# Reading a Loop-Built Binding Site, One Substitution at a Time

Some binding sites offer a deep greasy pocket. This one offers loops. The target is a peptidase inhibitor family I36 protein from Streptosporangiales, and the patch in question mixes exposed aromatic and aliphatic side chains (Tyr44, Phe60, Trp109, Ile120, Tyr123, Leu125) with stretches of loop backbone whose polar groups can still form hydrogen bonds. A binder has to satisfy both: cover the grease and answer the backbone.

Target sequence: MSIKARTRFAIVAAAVGIAATTLAGSTAAQAKQATQATQAGGTYLGCPYGAVCIYTDTTFSHRTQTFWSYGPHNLVNQFGRRPVVNNQYGGATATLCYGYNGVNCDPGWTLPPVEGTACIACYSLPDLTPFNSIVLNRP

The binder is an 89-residue minibinder. Its first helix lies over one part of the patch, while its strands and the loops beside them run along another, chiefly near target residues 117 to 125.

Starting binder sequence: MTRKELEKATAKVLKEKGDELKKLIRELKKNPNLLEEVKEAFKKIFKKAAGVELDEVIIIRKPEEPPSILIVEKKGINVGFTLPYDEVQ

Predicted complex (target, then binder):
Amino acid sequence: MSIKARTRFAIVAAAVGIAATTLAGSTAAQAKQATQATQAGGTYLGCPYGAVCIYTDTTFSHRTQTFWSYGPHNLVNQFGRRPVVNNQYGGATATLCYGYNGVNCDPGWTLPPVEGTACIACYSLPDLTPFNSIVLNRP
Amino acid sequence: MTRKELEKATAKVLKEKGDELKKLIRELKKNPNLLEEVKEAFKKIFKKAAGVELDEVIIIRKPEEPPSILIVEKKGINVGFTLPYDEVQ
Repeated sequence: MSIKARTRFAIVAAAVGIAATTLAGSTAAQAKQATQATQAGGTYLGCPYGAVCIYTDTTFSHRTQTFWSYGPHNLVNQFGRRPVVNNQYGGATATLCYGYNGVNCDPGWTLPPVEGTACIACYSLPDLTPFNSIVLNRP
Repeated sequence: MTRKELEKATAKVLKEKGDELKKLIRELKKNPNLLEEVKEAFKKIFKKAAGVELDEVIIIRKPEEPPSILIVEKKGINVGFTLPYDEVQ
């Protein structure tokens, strides 16, 4: 399980032996490193790793569309303020577009991914009414 | 303000005032009646630390999954982030 980005302890020098993390007092050290950056490689807010997800509301209980491949994807019946989560790997961003098929994209609505960031803005609550597609950008 | 600028402001606030924000979330957990006071405190912190006057702070918690899930908004743009759930003993 990738409890922390770049930081299952094998990745970070600390991971090896760091045991320091010791099995006993793990929460504090991991929490600081991991919760700021979020868990890379795993599900985030119910959105599978590798995907971009749209939910009905802020409960994140009803995922209405899930996109996996790079390139444009048309939105279907997405009206009002809806959470959008970018859990793609490799630094891939996602951009909302006013037209269908990735036409007329708004760079101001580009979401960075969970992985490799502190997940500031990796999800948002856009009003999707004017948007008709989302582009999953190659890294 | 662009969304990218709000993202940068949020990063600054988390870096400089993250512990204060976490403390507010802990107080809200202890007393859910403080919701509006905590939202106003978040707005004040964003204004003081980053010069951003937020219109709305949305605090979302899944019953089974700390950490706290937050969205901050100004003039129709917003960014979401989480605050780690740290138990202060």

All structures and all shifts in binding described here were computed; none was measured in a lab. Each variant is compared with the reference, meaning the best design so far.

## 1. Leu70→Gln

Leu70 sits on the binder's second strand, where its backbone hydrogen-bonded to target Tyr123. The substitution swaps a greasy side chain for a polar one of similar size.

Scored the Leu70→Gln variant; the prediction was strongly detrimental, and the starting design stayed the reference. The model could not settle on a trustworthy placement for the variant. A polar group may be poorly tolerated here, but the recorded contact came from the backbone, so the contacts alone don't explain the size of the drop.

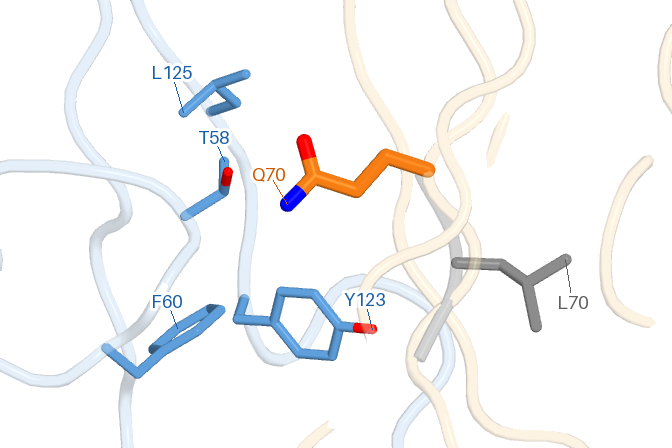
Close-up of Leu70→Gln laid onto the earlier pose, with the old side chain in gray, the new one in orange and target residues Thr58, Phe60, Tyr123 and Leu125 in blue. These views use one predicted model apiece and draw its polar contacts as dashes; the discussion ignores those that don't recur across predictions.

## 2. Pro66→Val + Ile69→Val

Pro66, in a loop, had no lasting contact with the target. Ile69, on strand 2, packed against target Leu45 and Tyr123. Both became valine in the same variant.

For this double variant, we'd expect binding to be stronger than the reference's, and it became the new reference. Val69 kept Tyr123 but lost Leu45, and Val66 still touched nothing steadily. Elsewhere, the backbone of binder Thr82 paired with that of target Cys119, while Glu7 let go of Ile120. The new backbone pairing may have helped, but the two substitutions can't be credited separately.

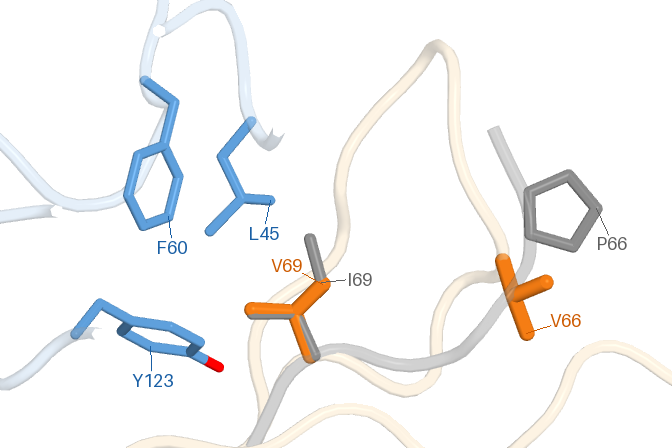
Close-up of Pro66→Val and Ile69→Val, with target residues Leu45, Phe60 and Tyr123.

## 3. Arg3→Gly

Arg3, on the first helix, was a busy residue. It packed against target Trp109 and Leu111, and its side chain hydrogen-bonded to the backbone of Thr110 and Ala121 and to Ser124. Glycine removes that side chain entirely.

Here's what Arg3→Gly was predicted to do to this binder: it lowers affinity, and by a wide margin. The reference was unchanged. No dependable pose emerged, plausibly because glycine has nothing with which to replace those side-chain contacts.

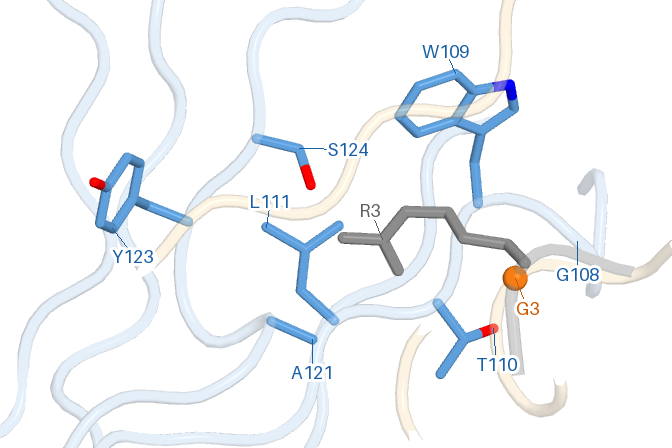
Close-up of Arg3→Gly laid onto the earlier pose, with target residues Gly108, Trp109, Thr110, Leu111, Ala121, Tyr123 and Ser124.

## 4. Asn78→Trp

Asn78 is on the third strand. Its backbone hydrogen-bonded to target Ser124, while its side chain hydrogen-bonded to the backbone of Leu125 and packed against that residue. Tryptophan is much larger and far less polar.

Relative to the reference, Asn78→Trp was predicted to disfavor complex formation strongly, so the reference stood. The binder's placement was no longer reliable. The likely trouble is bulk, together with the loss of asparagine's polar group.

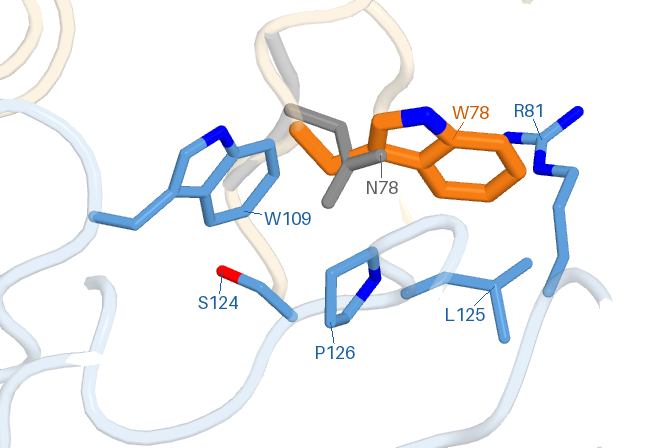
Close-up of Asn78→Trp laid onto the earlier pose, with target residues Arg81, Trp109, Ser124, Leu125 and Pro126.

## 5. Arg3→Thr

Back to Arg3, with the same contacts as before: packing on target Trp109 and Leu111, and side-chain hydrogen bonds to Thr110, Ala121 and Ser124. Threonine keeps some hydrogen-bonding ability but is short and uncharged.

Scored the Arg3→Thr variant; it was predicted to be severely detrimental, and the reference was kept. Again the model gave no pose worth trusting. Threonine is probably too small to cover the same set of partners.

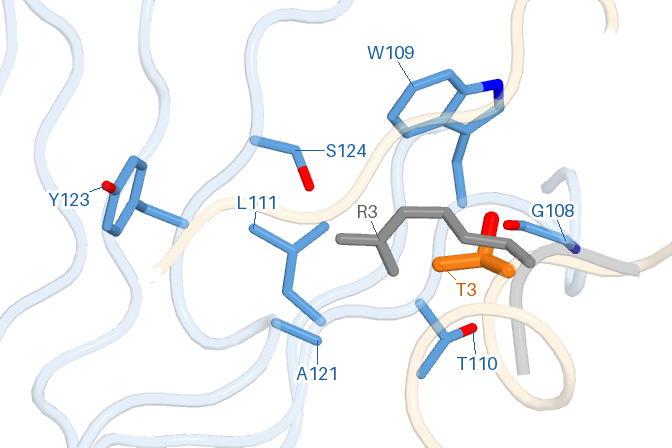
Close-up of Arg3→Thr laid onto the earlier pose, with target residues Gly108, Trp109, Thr110, Leu111, Ala121, Tyr123 and Ser124.

## 6. Arg61→Phe + Asn78→Lys

Arg61, in a loop, made no steady contact with the target. Asn78 still held Ser124 through its backbone and Leu125 through its side chain. This variant put an aromatic ring at the first position and a long, positively charged chain at the second.

For this pair, we'd expect binding to be much weaker than the reference's, which was retained. The predicted complex lost its definition. Losing asparagine's compact polar side chain may have contributed, but the substitutions were made together, so neither can be blamed alone.

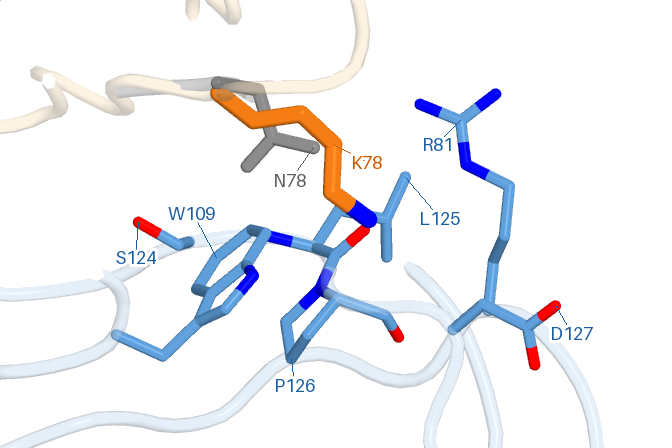
Close-up of the Asn78→Lys part of the variant laid onto the earlier pose, with target residues Arg81, Trp109, Ser124, Leu125, Pro126 and Asp127.

## 7. Gly80→Val

Gly80, on strand 3, has no side chain to offer. Its contribution was backbone-to-backbone hydrogen bonding with target Ala121 and Tyr123. Valine adds a branched, greasy side chain.

Here's what Gly80→Val was predicted to do: it lowers affinity sharply. The reference carried on unaltered. The model could not place this variant with confidence, perhaps because there is little room for a side chain where the two backbones meet.

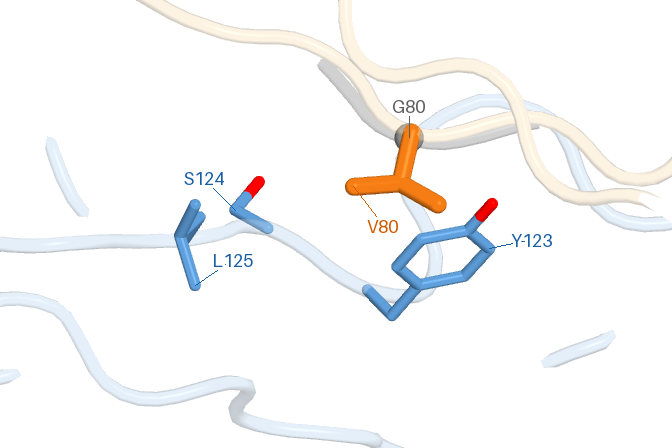
Close-up of Gly80→Val laid onto the earlier pose, with target residues Tyr123, Ser124 and Leu125.

## 8. Gly80→Leu

The same glycine, with the same backbone bonds to target Ala121 and Tyr123, was next replaced by leucine, which is larger than valine but branches farther from the backbone.

Relative to the reference, Gly80→Leu was predicted to disfavor complex formation by a large margin, and it was not carried forward. Once more, no well-defined pose resulted. Added bulk remains the simplest inference.

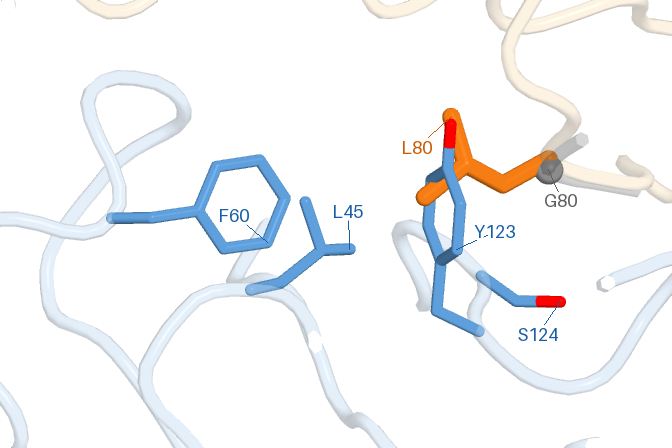
Close-up of Gly80→Leu laid onto the earlier pose, with target residues Leu45, Phe60, Tyr123 and Ser124.

## 9. Glu7→Ile

Glu7, on the first helix, packed against target Ala121. Isoleucine trades its negative charge for a purely hydrophobic side chain.

Scored the Glu7→Ile variant; the prediction was beneficial, and it became the new reference. Ile7 still packed on Ala121, a small nonpolar partner that probably suits isoleucine better than a charged group. The surroundings changed too. Arg3 gained a hydrogen bond to the backbone of Gly108 but lost Leu111 and the backbone of Ala121, while the Thr82 side chain picked up hydrogen bonds to the backbone of Thr117 and Cys119.

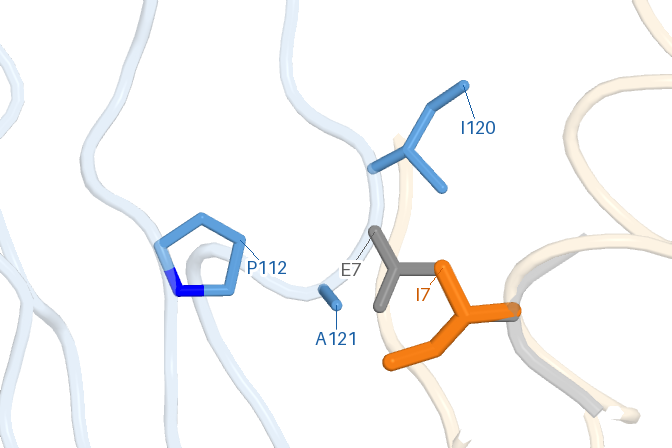
Close-up of Glu7→Ile, with target residues Pro112, Ile120 and Ala121.

## 10. Arg3→Leu

In the new reference, Arg3 hydrogen-bonded to the backbone of target Gly108 and Thr110 and to Ser124, and packed on Trp109. Leucine can pack but cannot hydrogen-bond through its side chain.

For the Arg3→Leu variant, we'd expect binding to be far weaker than the reference's, which kept its place. Leu3 did pack on Trp109 and Leu111, but the whole pose shifted: Ile7 moved from Ala121 to Pro112, and Thr10 and Leu14 both left Ile120. Grease alone seems unable to replace arginine's polar contacts.

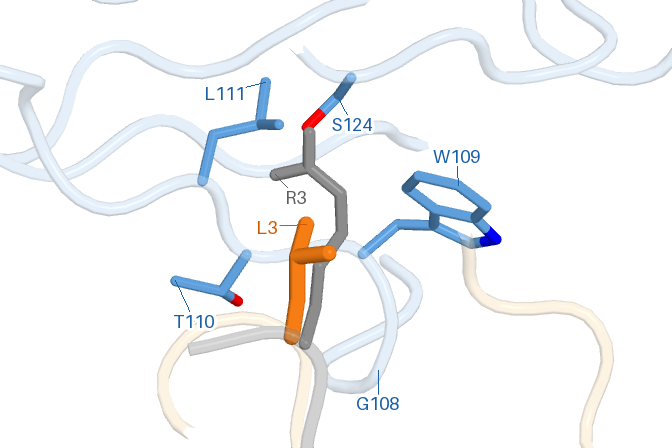
Close-up of Arg3→Leu with the old binder laid onto the new pose, and target residues Gly108, Trp109, Thr110, Leu111 and Ser124.

## 11. Thr82→Ser

Thr82, in the loop after strand 3, packed on target Tyr44. Its side chain hydrogen-bonded to the backbone of Thr117 and Cys119, and its own backbone paired with that of Cys119. Serine keeps the hydroxyl and drops a methyl group.

Here's what Thr82→Ser was predicted to do: it raises affinity, making this variant the new reference. Ser82 held both kinds of bond to Cys119 but gave up Tyr44 and Thr117. Elsewhere, the Lys62 side chain gained a hydrogen bond to the backbone of Thr59. The contact changes point both ways, so the reason for the gain is unclear.

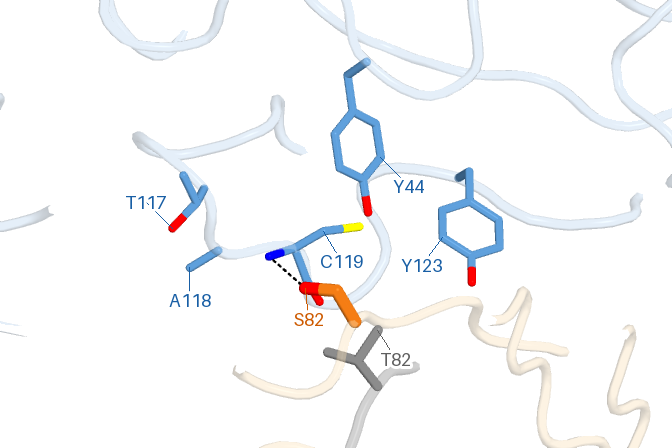
Close-up of Thr82→Ser, with target residues Tyr44, Thr117, Ala118, Cys119 and Tyr123.

## 12. Arg3→His

Arg3 now packed on target Gly108 and Trp109, with its hydrogen bonds to Gly108, Thr110 and Ser124 intact. Histidine is polar and aromatic, but shorter.

Relative to the reference, Arg3→His was predicted to disfavor complex formation heavily, so the reference remained. The model found no convincing arrangement. Histidine probably can't match the reach and the number of hydrogen bonds that arginine provides.

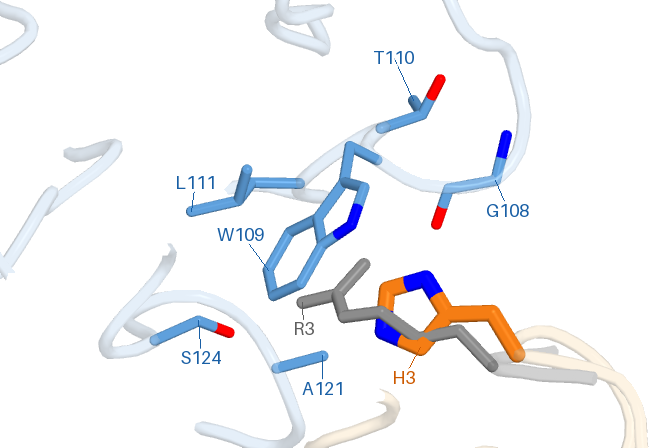
Close-up of Arg3→His laid onto the earlier pose, with target residues Gly108, Trp109, Thr110, Leu111, Ala121 and Ser124.

## 13. Pro67→Leu

Pro67 lies in the loop before strand 2 and had no steady contact with the target. Leucine is more flexible and extends farther.

Scored the Pro67→Leu variant; it was predicted to be detrimental, though less drastically than many, and the reference held. Leu67 only grazed Tyr44 and Thr117. The pose shifted, with Val69 trading Phe60 for Leu45. Losing proline's rigidity may have loosened the loop, but the contacts don't settle it.

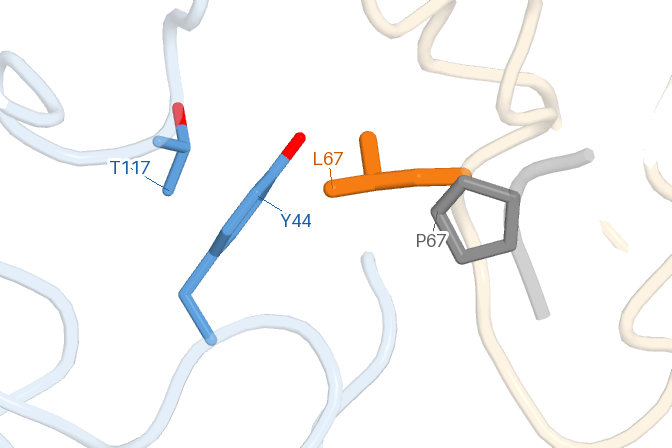
Close-up of Pro67→Leu with the old binder laid onto the new pose, and target residues Tyr44 and Thr117.

## 14. Gly80→Glu

Gly80 was still bonded, backbone to backbone, with target Ala121 and Tyr123. Glutamate brings both length and a negative charge.

For the Gly80→Glu variant, we'd expect binding to be much weaker than the reference's, which stayed in place. The predicted pose could not be relied on. Since greasy valine and leucine fared badly here too, size looks a likelier culprit than charge alone.

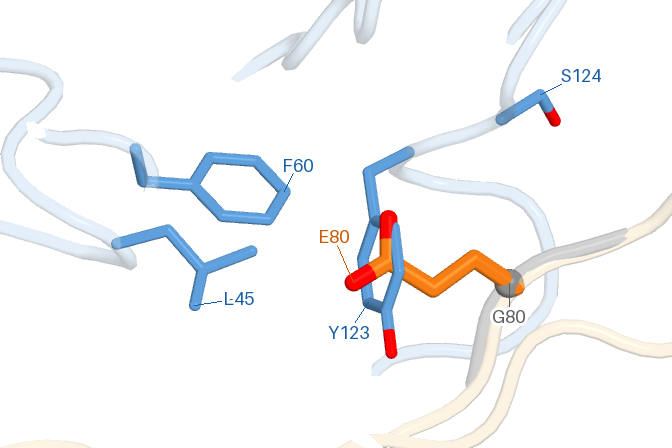
Close-up of Gly80→Glu laid onto the earlier pose, with target residues Leu45, Phe60, Tyr123 and Ser124.

## 15. Ser68→Ala

Ser68, at the edge of strand 2, made only glancing contact with target Tyr123. Alanine removes its hydroxyl.

Here's what Ser68→Ala was predicted to do: it keeps affinity about the same. The reference was not replaced. Ala68 grazed Tyr123 just as lightly, which fits a hydroxyl that had no recorded bond to the target.

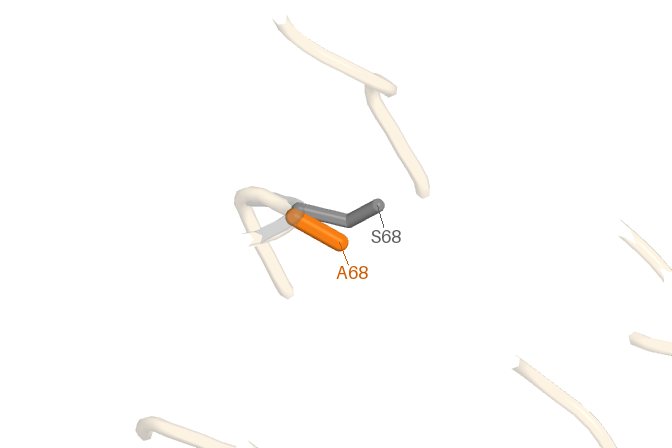
Close-up of Ser68→Ala, with no target residue close enough to be drawn.

## 16. Ser82→Leu

Ser82 paired with target Cys119 through its backbone and hydrogen-bonded to the same residue's backbone through its side chain. Leucine is bigger and has no hydroxyl.

Relative to the reference, Ser82→Leu was predicted to disfavor complex formation strongly, and the reference stood. Leu82 packed on Tyr44 and Cys119 and kept the backbone pairing, but the side-chain hydrogen bond was gone. That loss, or the added bulk, may outweigh the extra packing.

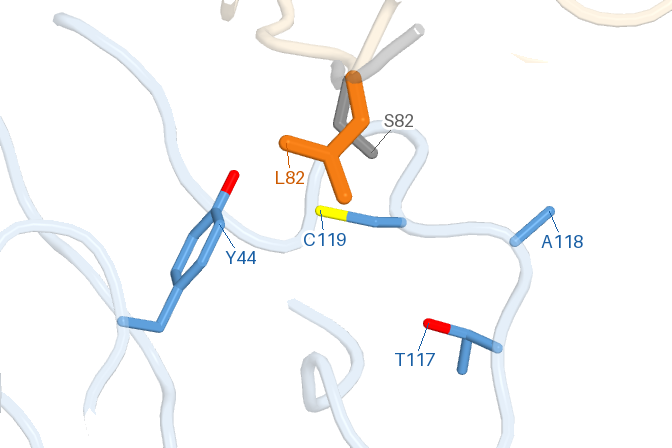
Close-up of Ser82→Leu, with target residues Tyr44, Thr117, Ala118 and Cys119.

## The design that came out on top

The best design overall was the Thr82→Ser variant, which also carried Pro66→Val, Ile69→Val and Glu7→Ile. Its predicted binding was far better than the starting design's, with a confidently modelled interface.

Final binder sequence: MTRKELIKATAKVLKEKGDELKKLIRELKKNPNLLEEVKEAFKKIFKKAAGVELDEVIIIRKPEEVPSVLIVEKKGINVGFSLPYDEVQ

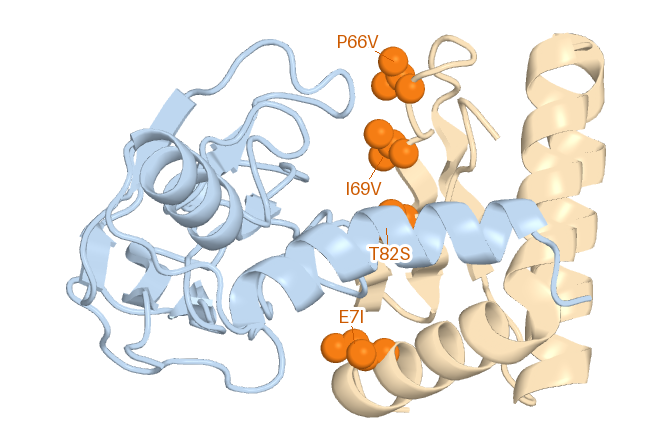
The whole final complex, with the target in pale blue, the binder in pale orange and the side chains that differ from the start shown as orange spheres.

## What this target wants from a binder

The predictions favor a long, positively charged, hydrogen-bonding side chain at position 3, where arginine serves target residues Gly108, Trp109, Thr110 and Ser124. Glycine, threonine, leucine and histidine all fell far short. One helical turn along, at position 7, they favor a hydrophobic residue against Ala121.

On strand 3, they favor keeping glycine at 80, since every side chain tried there was costly, and asparagine at 78, although the lysine result came with a second substitution. At 82, a small hydroxyl residue is preferred: serine over threonine, and either over leucine. On strand 2, leucine at 70 looks worth keeping, though only glutamine was tested against it. Valine at 66 and 69 is favored only as a pair.

Position 68 appears free to vary between serine and alanine, while proline at 67 is better left alone. The broader lesson is to avoid bulk where the binder's backbone meets the target's, and not to expect greasy packing to make up for lost hydrogen bonds.